# An antibody Fv against an RNA polymerase alpha subunit C-terminal domain-containing protein

The target, from *Phocaeicola*: MGIVEKKLRTMAIRALCQGGFMKVNWCMRNEVKYTIESINVEVLIGTPDEDFKKYRGVGDKVLVEILKIRDKVKSLYNYD

The starting Fv: VH: EVQLQQSGAELVRPGALVKLSCKASGFTSTLLILHWVKQRPEQGLEWIGRILINLGRPIYDPKFQGKASITADTSSNTAYLQLSSLTSEDTAVYYCARDEHDVLFSWLGYWGQGTSVTVSS VL: DIQMTQSPASLSVSVGETVTITCRASENIDDDVAWYQQKQGKSPQLLVYAADELADGVPSRFSGSGSGTQYSLKINSLQSEDFGNYYCQHSQNGPLLTFGGGTKLEIK

Predicted complex (target, then binder):
């Protein structure tokens, strides 16, 4: 996974945290490493795609990463 | 520190039923997903299934549907693996493991010590 | 479902050599690869996740690489404690985890 893709994933995670969709604990020296504290699954899954763009830093590329995250969460929580 | 403590070895008869346990401690996250993995003697790793502890809804590899039943007790942070209609093919070490994930990938960062199940005909 | 083929099945090498173990997926798995080490009589232990991220406490002589459908685990300057079994794994089959068939690393 390239450096640009890791930055986009980090931006997506930060946006989701700011929007209240999840909470993570970031590594003190490495902002790309984190552990997931909690996920507000129902809200994340129920949010229309374009509504994520209202959060800071979310353009088309970051949105793609957010949707990948939502799809993984659906799979982890058996919503598929 | 994270620990997964599994129940002791089992010697059982064909056709019987066994229930294995895995108690999790030392977690800092509320998202607890435990997996069960089978390893027959001198063979590789086979994924059985997993459970979200707080939701109690397991998912299985199709090969293990009807064989395995995964449940959880949220109050004790314990997952269970029940194996039914035992045959010699069920003789194996059974591991529990904790899902460590970012939001795109899953991997097993912590493993229990394993529980040996021997089905003796 | 996306298959995972691990090679070689076994490898006999000497201490100090460099080894490479490979996993091939039948479709792109987007760097979703973990590598595990299992020493005789012990539980598996995580070495690498996300294709190239070294797990905490794992010696730097281990490294992961690859993209798309082909991924590798490299062990530089093999040590006596590195002998055992190695497995790759991906999680791109929905909620399922898929393991490779394993590689037995033996002392020559």

The site combined charged helical residues (E5, R9, E65, K68, K72), nonpolar and aromatic side chains from helices and strands (I13, M22, Y34, I36, I69), and a stretch from S75 to N78. The heavy-chain CDR-H3 loop lay against the nonpolar patch, CDR-H1 and CDR-H2 met the region around target Y77, and the light chain added mostly polar contacts.

All structures and binding outcomes here were computed, and none was measured. Numbering is sequential along each chain.

## Trial 1: light-chain L54A

After light-chain L54A, predicted affinity was about level with the starting design, which remained the reference, meaning the best design so far. This CDR-L2 leucine had only grazed target K33, and alanine made no lasting contact, so there was probably little to lose.

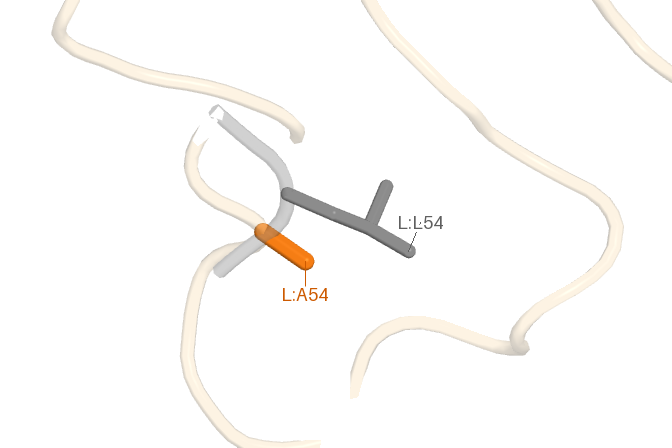
Light-chain L54A, with the old side chain gray and the new one orange; target residues, blue in other close-ups, are too distant to appear. In every panel, a dashed line is a polar contact in that particular model; the text goes by what most predictions agree on, which may be fewer bonds.

## Trial 2: heavy-chain L55I

Heavy-chain L55I left modelled binding on par with the reference and was not kept. Both isomers rested against target Y77 from CDR-H2, suggesting that branching mattered little here.

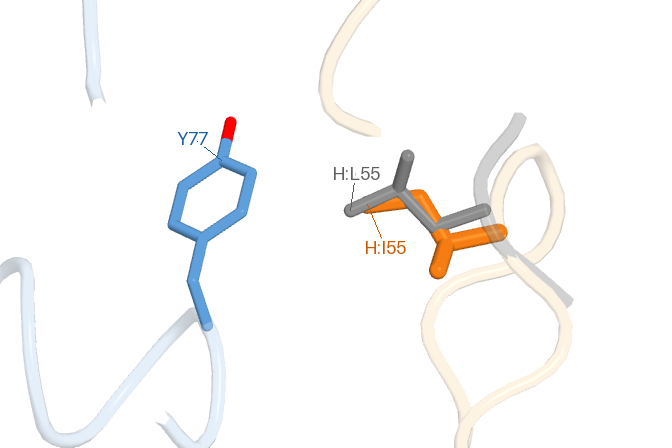
Heavy-chain L55I beside target Y77.

## Trial 3: heavy-chain F105D

Heavy-chain F105D was expected to leave binding much as it was, and the reference stood. This CDR-H3 position traded packing against target M1 for a salt bridge to target R9, while light-chain S91 lost its hydrogen bond to target K72. Gains and losses may have cancelled.

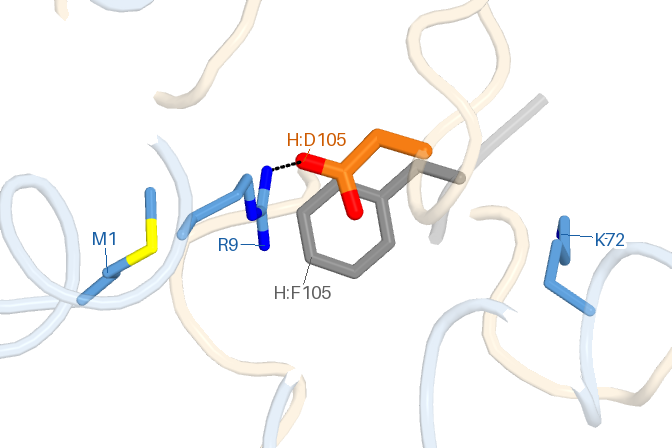
Heavy-chain F105D with target M1, R9 and K72.

## Trial 4: heavy-chain L34I/P58T/L104F

The heavy-chain L34I/P58T/L104F variant's predicted affinity increased greatly, and it became the reference. Position 34 in CDR-H1 had no stable target contact before or after, and the new T58 in CDR-H2 merely brushed target N78. In CDR-H3, leucine 104 had lain against target R9, K68 and I69, whereas phenylalanine covered R9, I13, E65 and I69.

Target R9 also switched its salt bridge from heavy-chain D102 to light-chain D31, and D102 gained a hydrogen bond to target Y34. This trial alone could not divide the credit among the mutations.

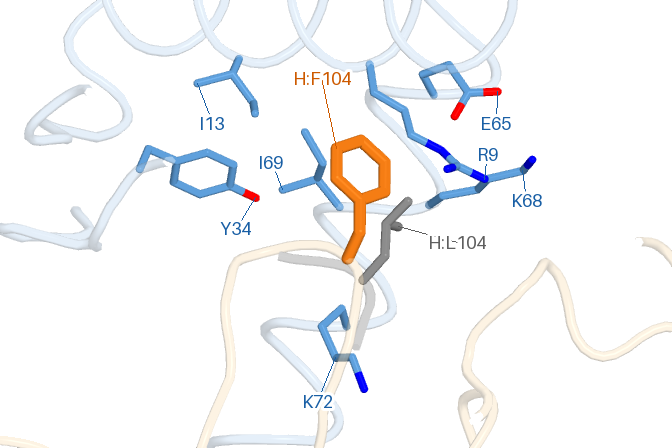
Heavy-chain L104F among target R9, I13, E65, K68 and I69.

## Trial 5: heavy-chain F104L

The computed verdict on the heavy-chain reversion F104L was strongly unfavorable, so phenylalanine stayed. Leucine regained target K68 but gave up I13 and E65, and the salt bridges from light-chain D30 and D31 to target K68 and R9 disappeared. This isolated the value of the ring, which probably fitted better between the target's isoleucines and the aliphatic stems of its charged residues.

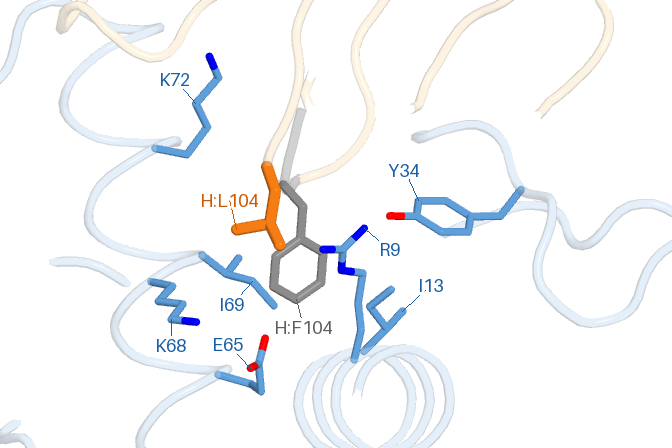
Heavy-chain F104L among target R9, I13, E65, K68 and I69.

## Trial 6: heavy-chain L52P/F104G with light-chain Y49E

After heavy-chain L52P/F104G with light-chain Y49E, the binder showed a large predicted loss in affinity and was set aside. Heavy-chain L52 had contacted target Y77, F104 had covered the patch around target I69, and light-chain framework Y49 had skimmed target K33. The variant could not be placed reliably, so its contacts were unknown. Removing the ring was a plausible cause, though not an isolated one.

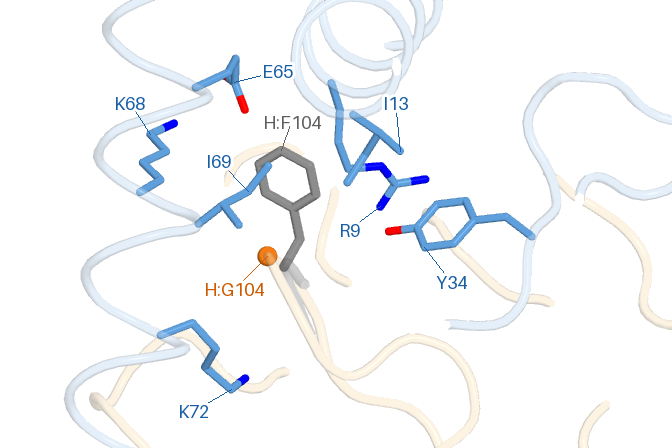
Heavy-chain F104G with target R9, I13, E65 and I69.

## Trial 7: heavy-chain I59L/D102W with light-chain G94Y

In modelled binding, heavy-chain I59L/D102W with light-chain G94Y was far inferior to the reference and was discarded. The original residues had engaged target N78, Y34 and S75, respectively. No dependable pose emerged. The bulky aromatics may have crowded the interface, but no single mutation could be blamed.

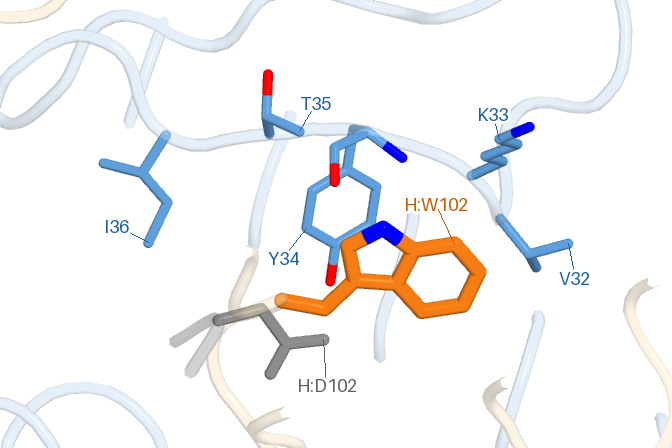
Heavy-chain D102W beside target residues V32 to I36.

## Trial 8: heavy-chain F104S

Heavy-chain F104S was expected to weaken binding severely and was rejected. Where the ring had packed, serine made only glancing contact with target R9, Y34, I69 and K72, and light-chain D31 again lost its salt bridge. Like leucine, serine apparently could not replace a broad aromatic surface.

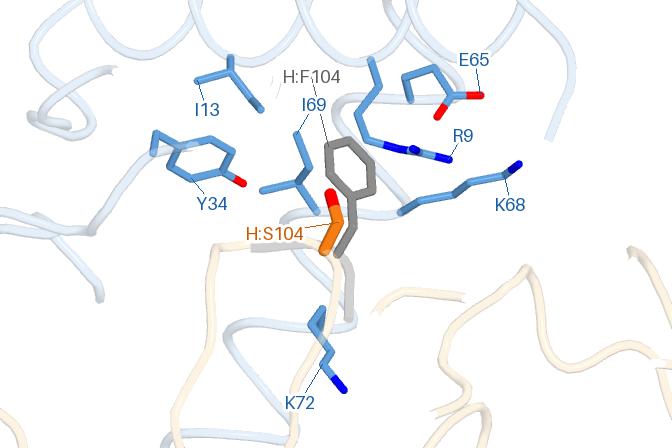
Heavy-chain F104S with target R9, Y34, I69 and K72.

## Trial 9: heavy-chain F105L

The heavy-chain F105L variant's computed affinity decreased sharply, and the reference held. Phenylalanine had rested on target M1 and R9, but leucine found no lasting partner. The pose shifted, and heavy-chain V103 left target I13. Aspartate had been tolerated here, albeit in the starting design, so engaging R9 by packing or by charge may have mattered more than hydrophobicity.

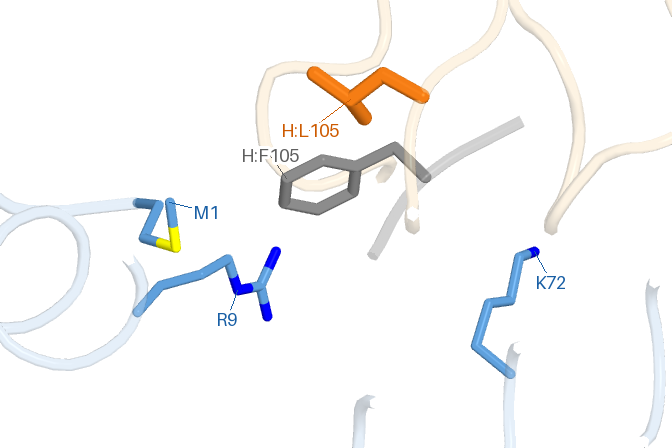
Heavy-chain F105L with target M1, R9 and K72.

## Trial 10: light-chain A50V

The prediction for light-chain A50V was unfavorable, and alanine was retained. Its faint contact with target M1 from CDR-L2 vanished, as did the salt bridge from light-chain D32 to target K72 and the backbone hydrogen bond from light-chain G94 to target S75. The larger valine may have disturbed how the light chain sat.

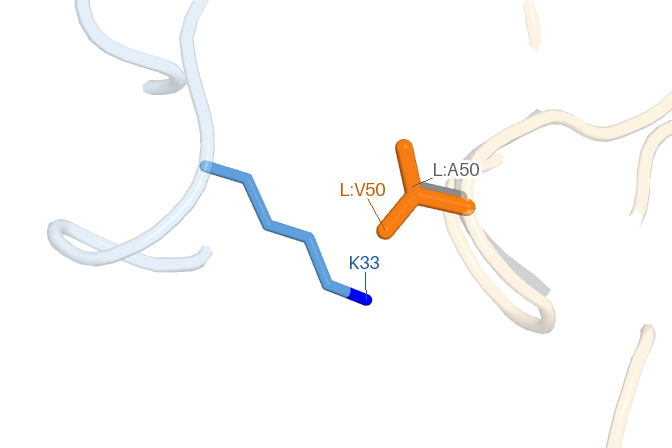
Light-chain A50V near target K33, with the old binder laid onto the new pose.

## Trial 11: heavy-chain S106D

After heavy-chain S106D, predicted affinity fell far below the reference, which was kept. In CDR-H3, serine's hydrogen bond to target K72 became a salt bridge. The contacts did not explain the loss, although stripping water from a carboxylate can cost more than an ion pair returns.

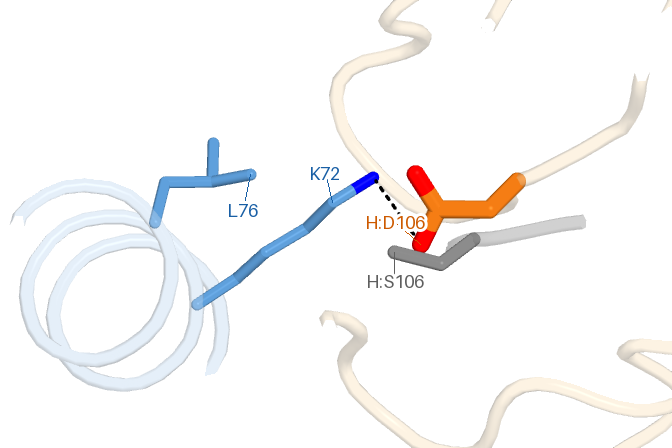
Heavy-chain S106D with target K72 and L76.

## Trial 12: heavy-chain S106A

Heavy-chain S106A made modelled binding much poorer than the reference and was dropped. The hydrogen bond to target K72 disappeared, and heavy-chain V103 lost target I13 and M22. Together, the substitutions at 106 suggested a need for a small, neutral hydrogen-bonding group.

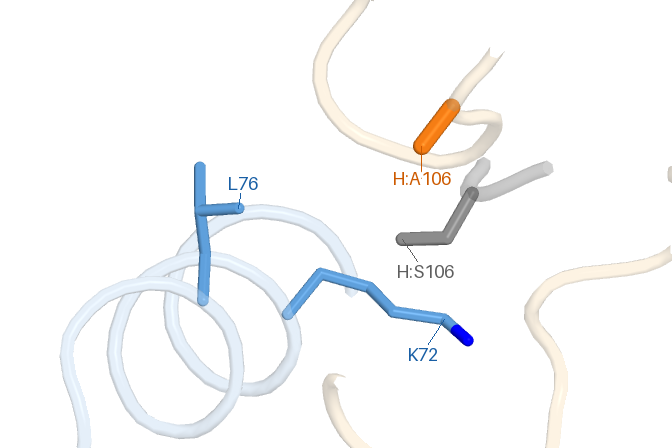
Heavy-chain S106A with target K72 and L76.

## Trial 13: heavy-chain N54S

Heavy-chain N54S was expected to improve binding and gave the new reference. Neither residue at this CDR-H2 position touched the target consistently, so the contacts left the gain unexplained.

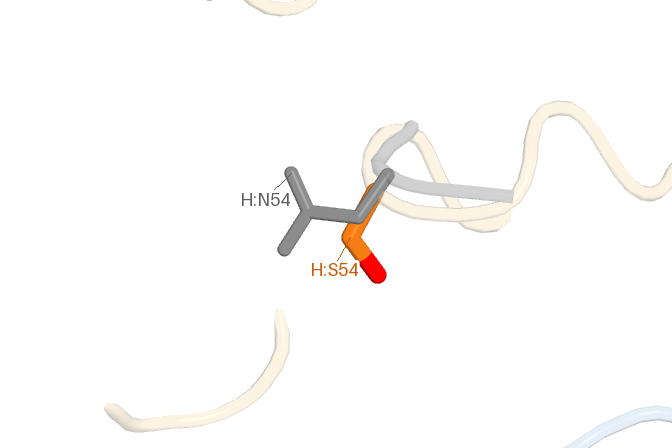
Heavy-chain N54S, with no target residue near enough to draw.

## Trial 14: heavy-chain L31P/L52V/V103I

The heavy-chain L31P/L52V/V103I variant's predicted affinity decreased greatly, and it was not adopted. Position 31 in CDR-H1 exchanged target L76 for V41, and both it and position 52 kept target Y77. Valine 103 in CDR-H3 had nestled among target I13, M22, Y34, I36 and I69, with a backbone hydrogen bond to Y34. Isoleucine met only I36, I69 and K72.

The pose moved, and heavy-chain F104 lost target I13 and E65. Any of the mutations could have caused that displacement.

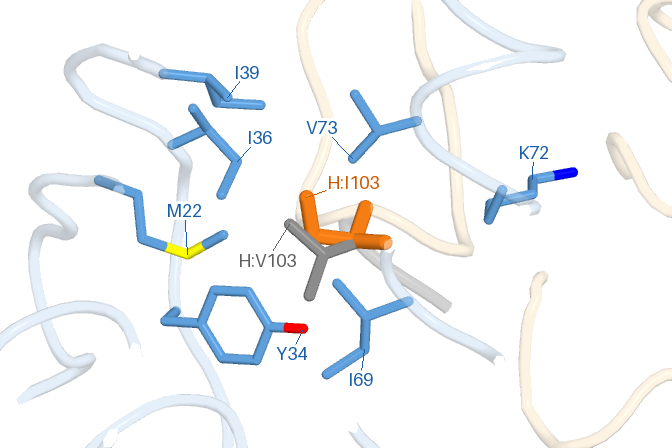
Heavy-chain V103I among target M22, Y34, I36, I69 and K72.

## Trial 15: heavy-chain V103T with light-chain D52T/G94S

The computed effect of heavy-chain V103T with light-chain D52T/G94S was strongly unfavorable, leaving the reference unchanged. Heavy-chain T103 hydrogen-bonded to target Y34 but lost I13. Light-chain position 52 gave up marginal contacts with target M1 and K6, while light-chain S94 still bonded to target S75. A hydroxyl in the nonpolar patch may have been costly, but its effect was not separated from the others.

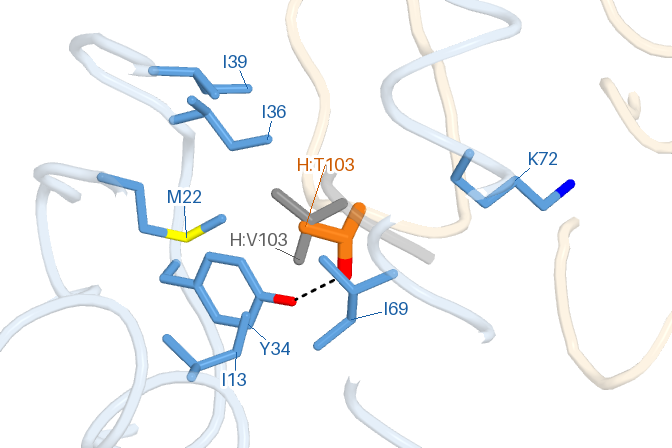
Heavy-chain V103T among target I13, M22, Y34, I36 and I69.

## Trial 16: heavy-chain V103L

After heavy-chain V103L, the binder showed a predicted gain in affinity and became the reference. Leucine kept valine's packing partners and its backbone hydrogen bond to target Y34, although heavy-chain D102 lost its own bond to that tyrosine. The longer side chain presumably filled the same space more completely.

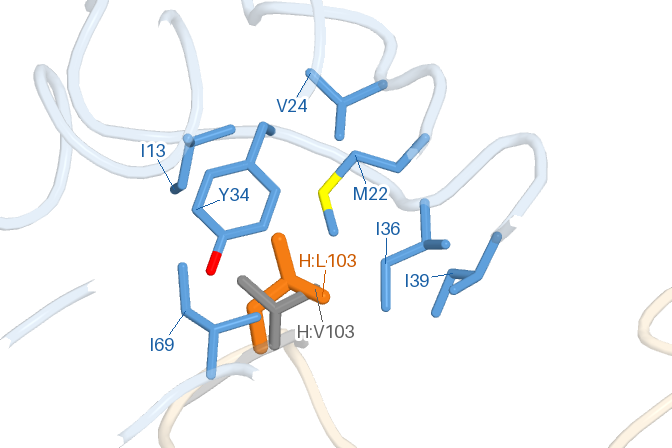
Heavy-chain V103L among target I13, M22, V24, Y34, I36 and I69.

## The resulting design

The best design carried heavy-chain L34I/N54S/P58T/V103L/L104F with an unchanged light chain, and was predicted to bind far better than the start.

Its sequence: VH: EVQLQQSGAELVRPGALVKLSCKASGFTSTLLIIHWVKQRPEQGLEWIGRILISLGRTIYDPKFQGKASITADTSSNTAYLQLSSLTSEDTAVYYCARDEHDLFFSWLGYWGQGTSVTVSS VL: DIQMTQSPASLSVSVGETVTITCRASENIDDDVAWYQQKQGKSPQLLVYAADELADGVPSRFSGSGSGTQYSLKINSLQSEDFGNYYCQHSQNGPLLTFGGGTKLEIK

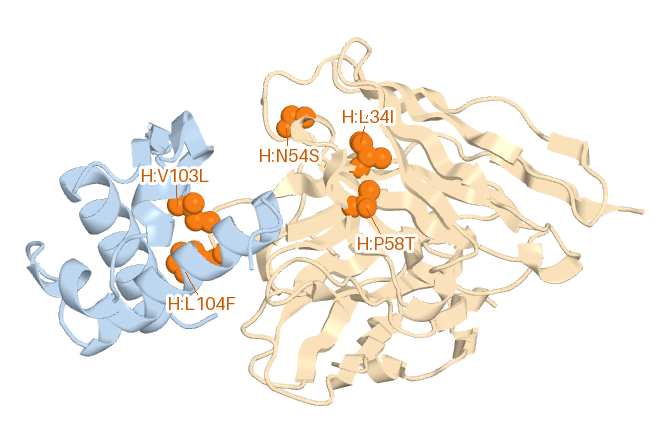
The final complex, with the target pale blue, the binder pale orange and the side chains that differ from the start as orange spheres.

## What the target wanted

The predictions favored an interface built on heavy-chain CDR-H3: leucine at 103 against target I13, M22, Y34, I36 and I69; phenylalanine at 104 across target R9, I13, E65, K68 and I69; a residue at 105 that engaged target R9, here phenylalanine; and serine at 106 bonded to target K72. Around this core, CDR-H1 and CDR-H2 held target S75 to N78, and light-chain D30 and D31 paired with target K68 and R9. Serine was also preferred to asparagine at heavy-chain 54.

The predictions disfavored smaller, nonaromatic residues at heavy-chain 104, leucine at 105, alanine or aspartate at 106, and valine at light-chain 50. Placing an aspartate beside a basic target residue brought no predicted gain, even when a salt bridge formed.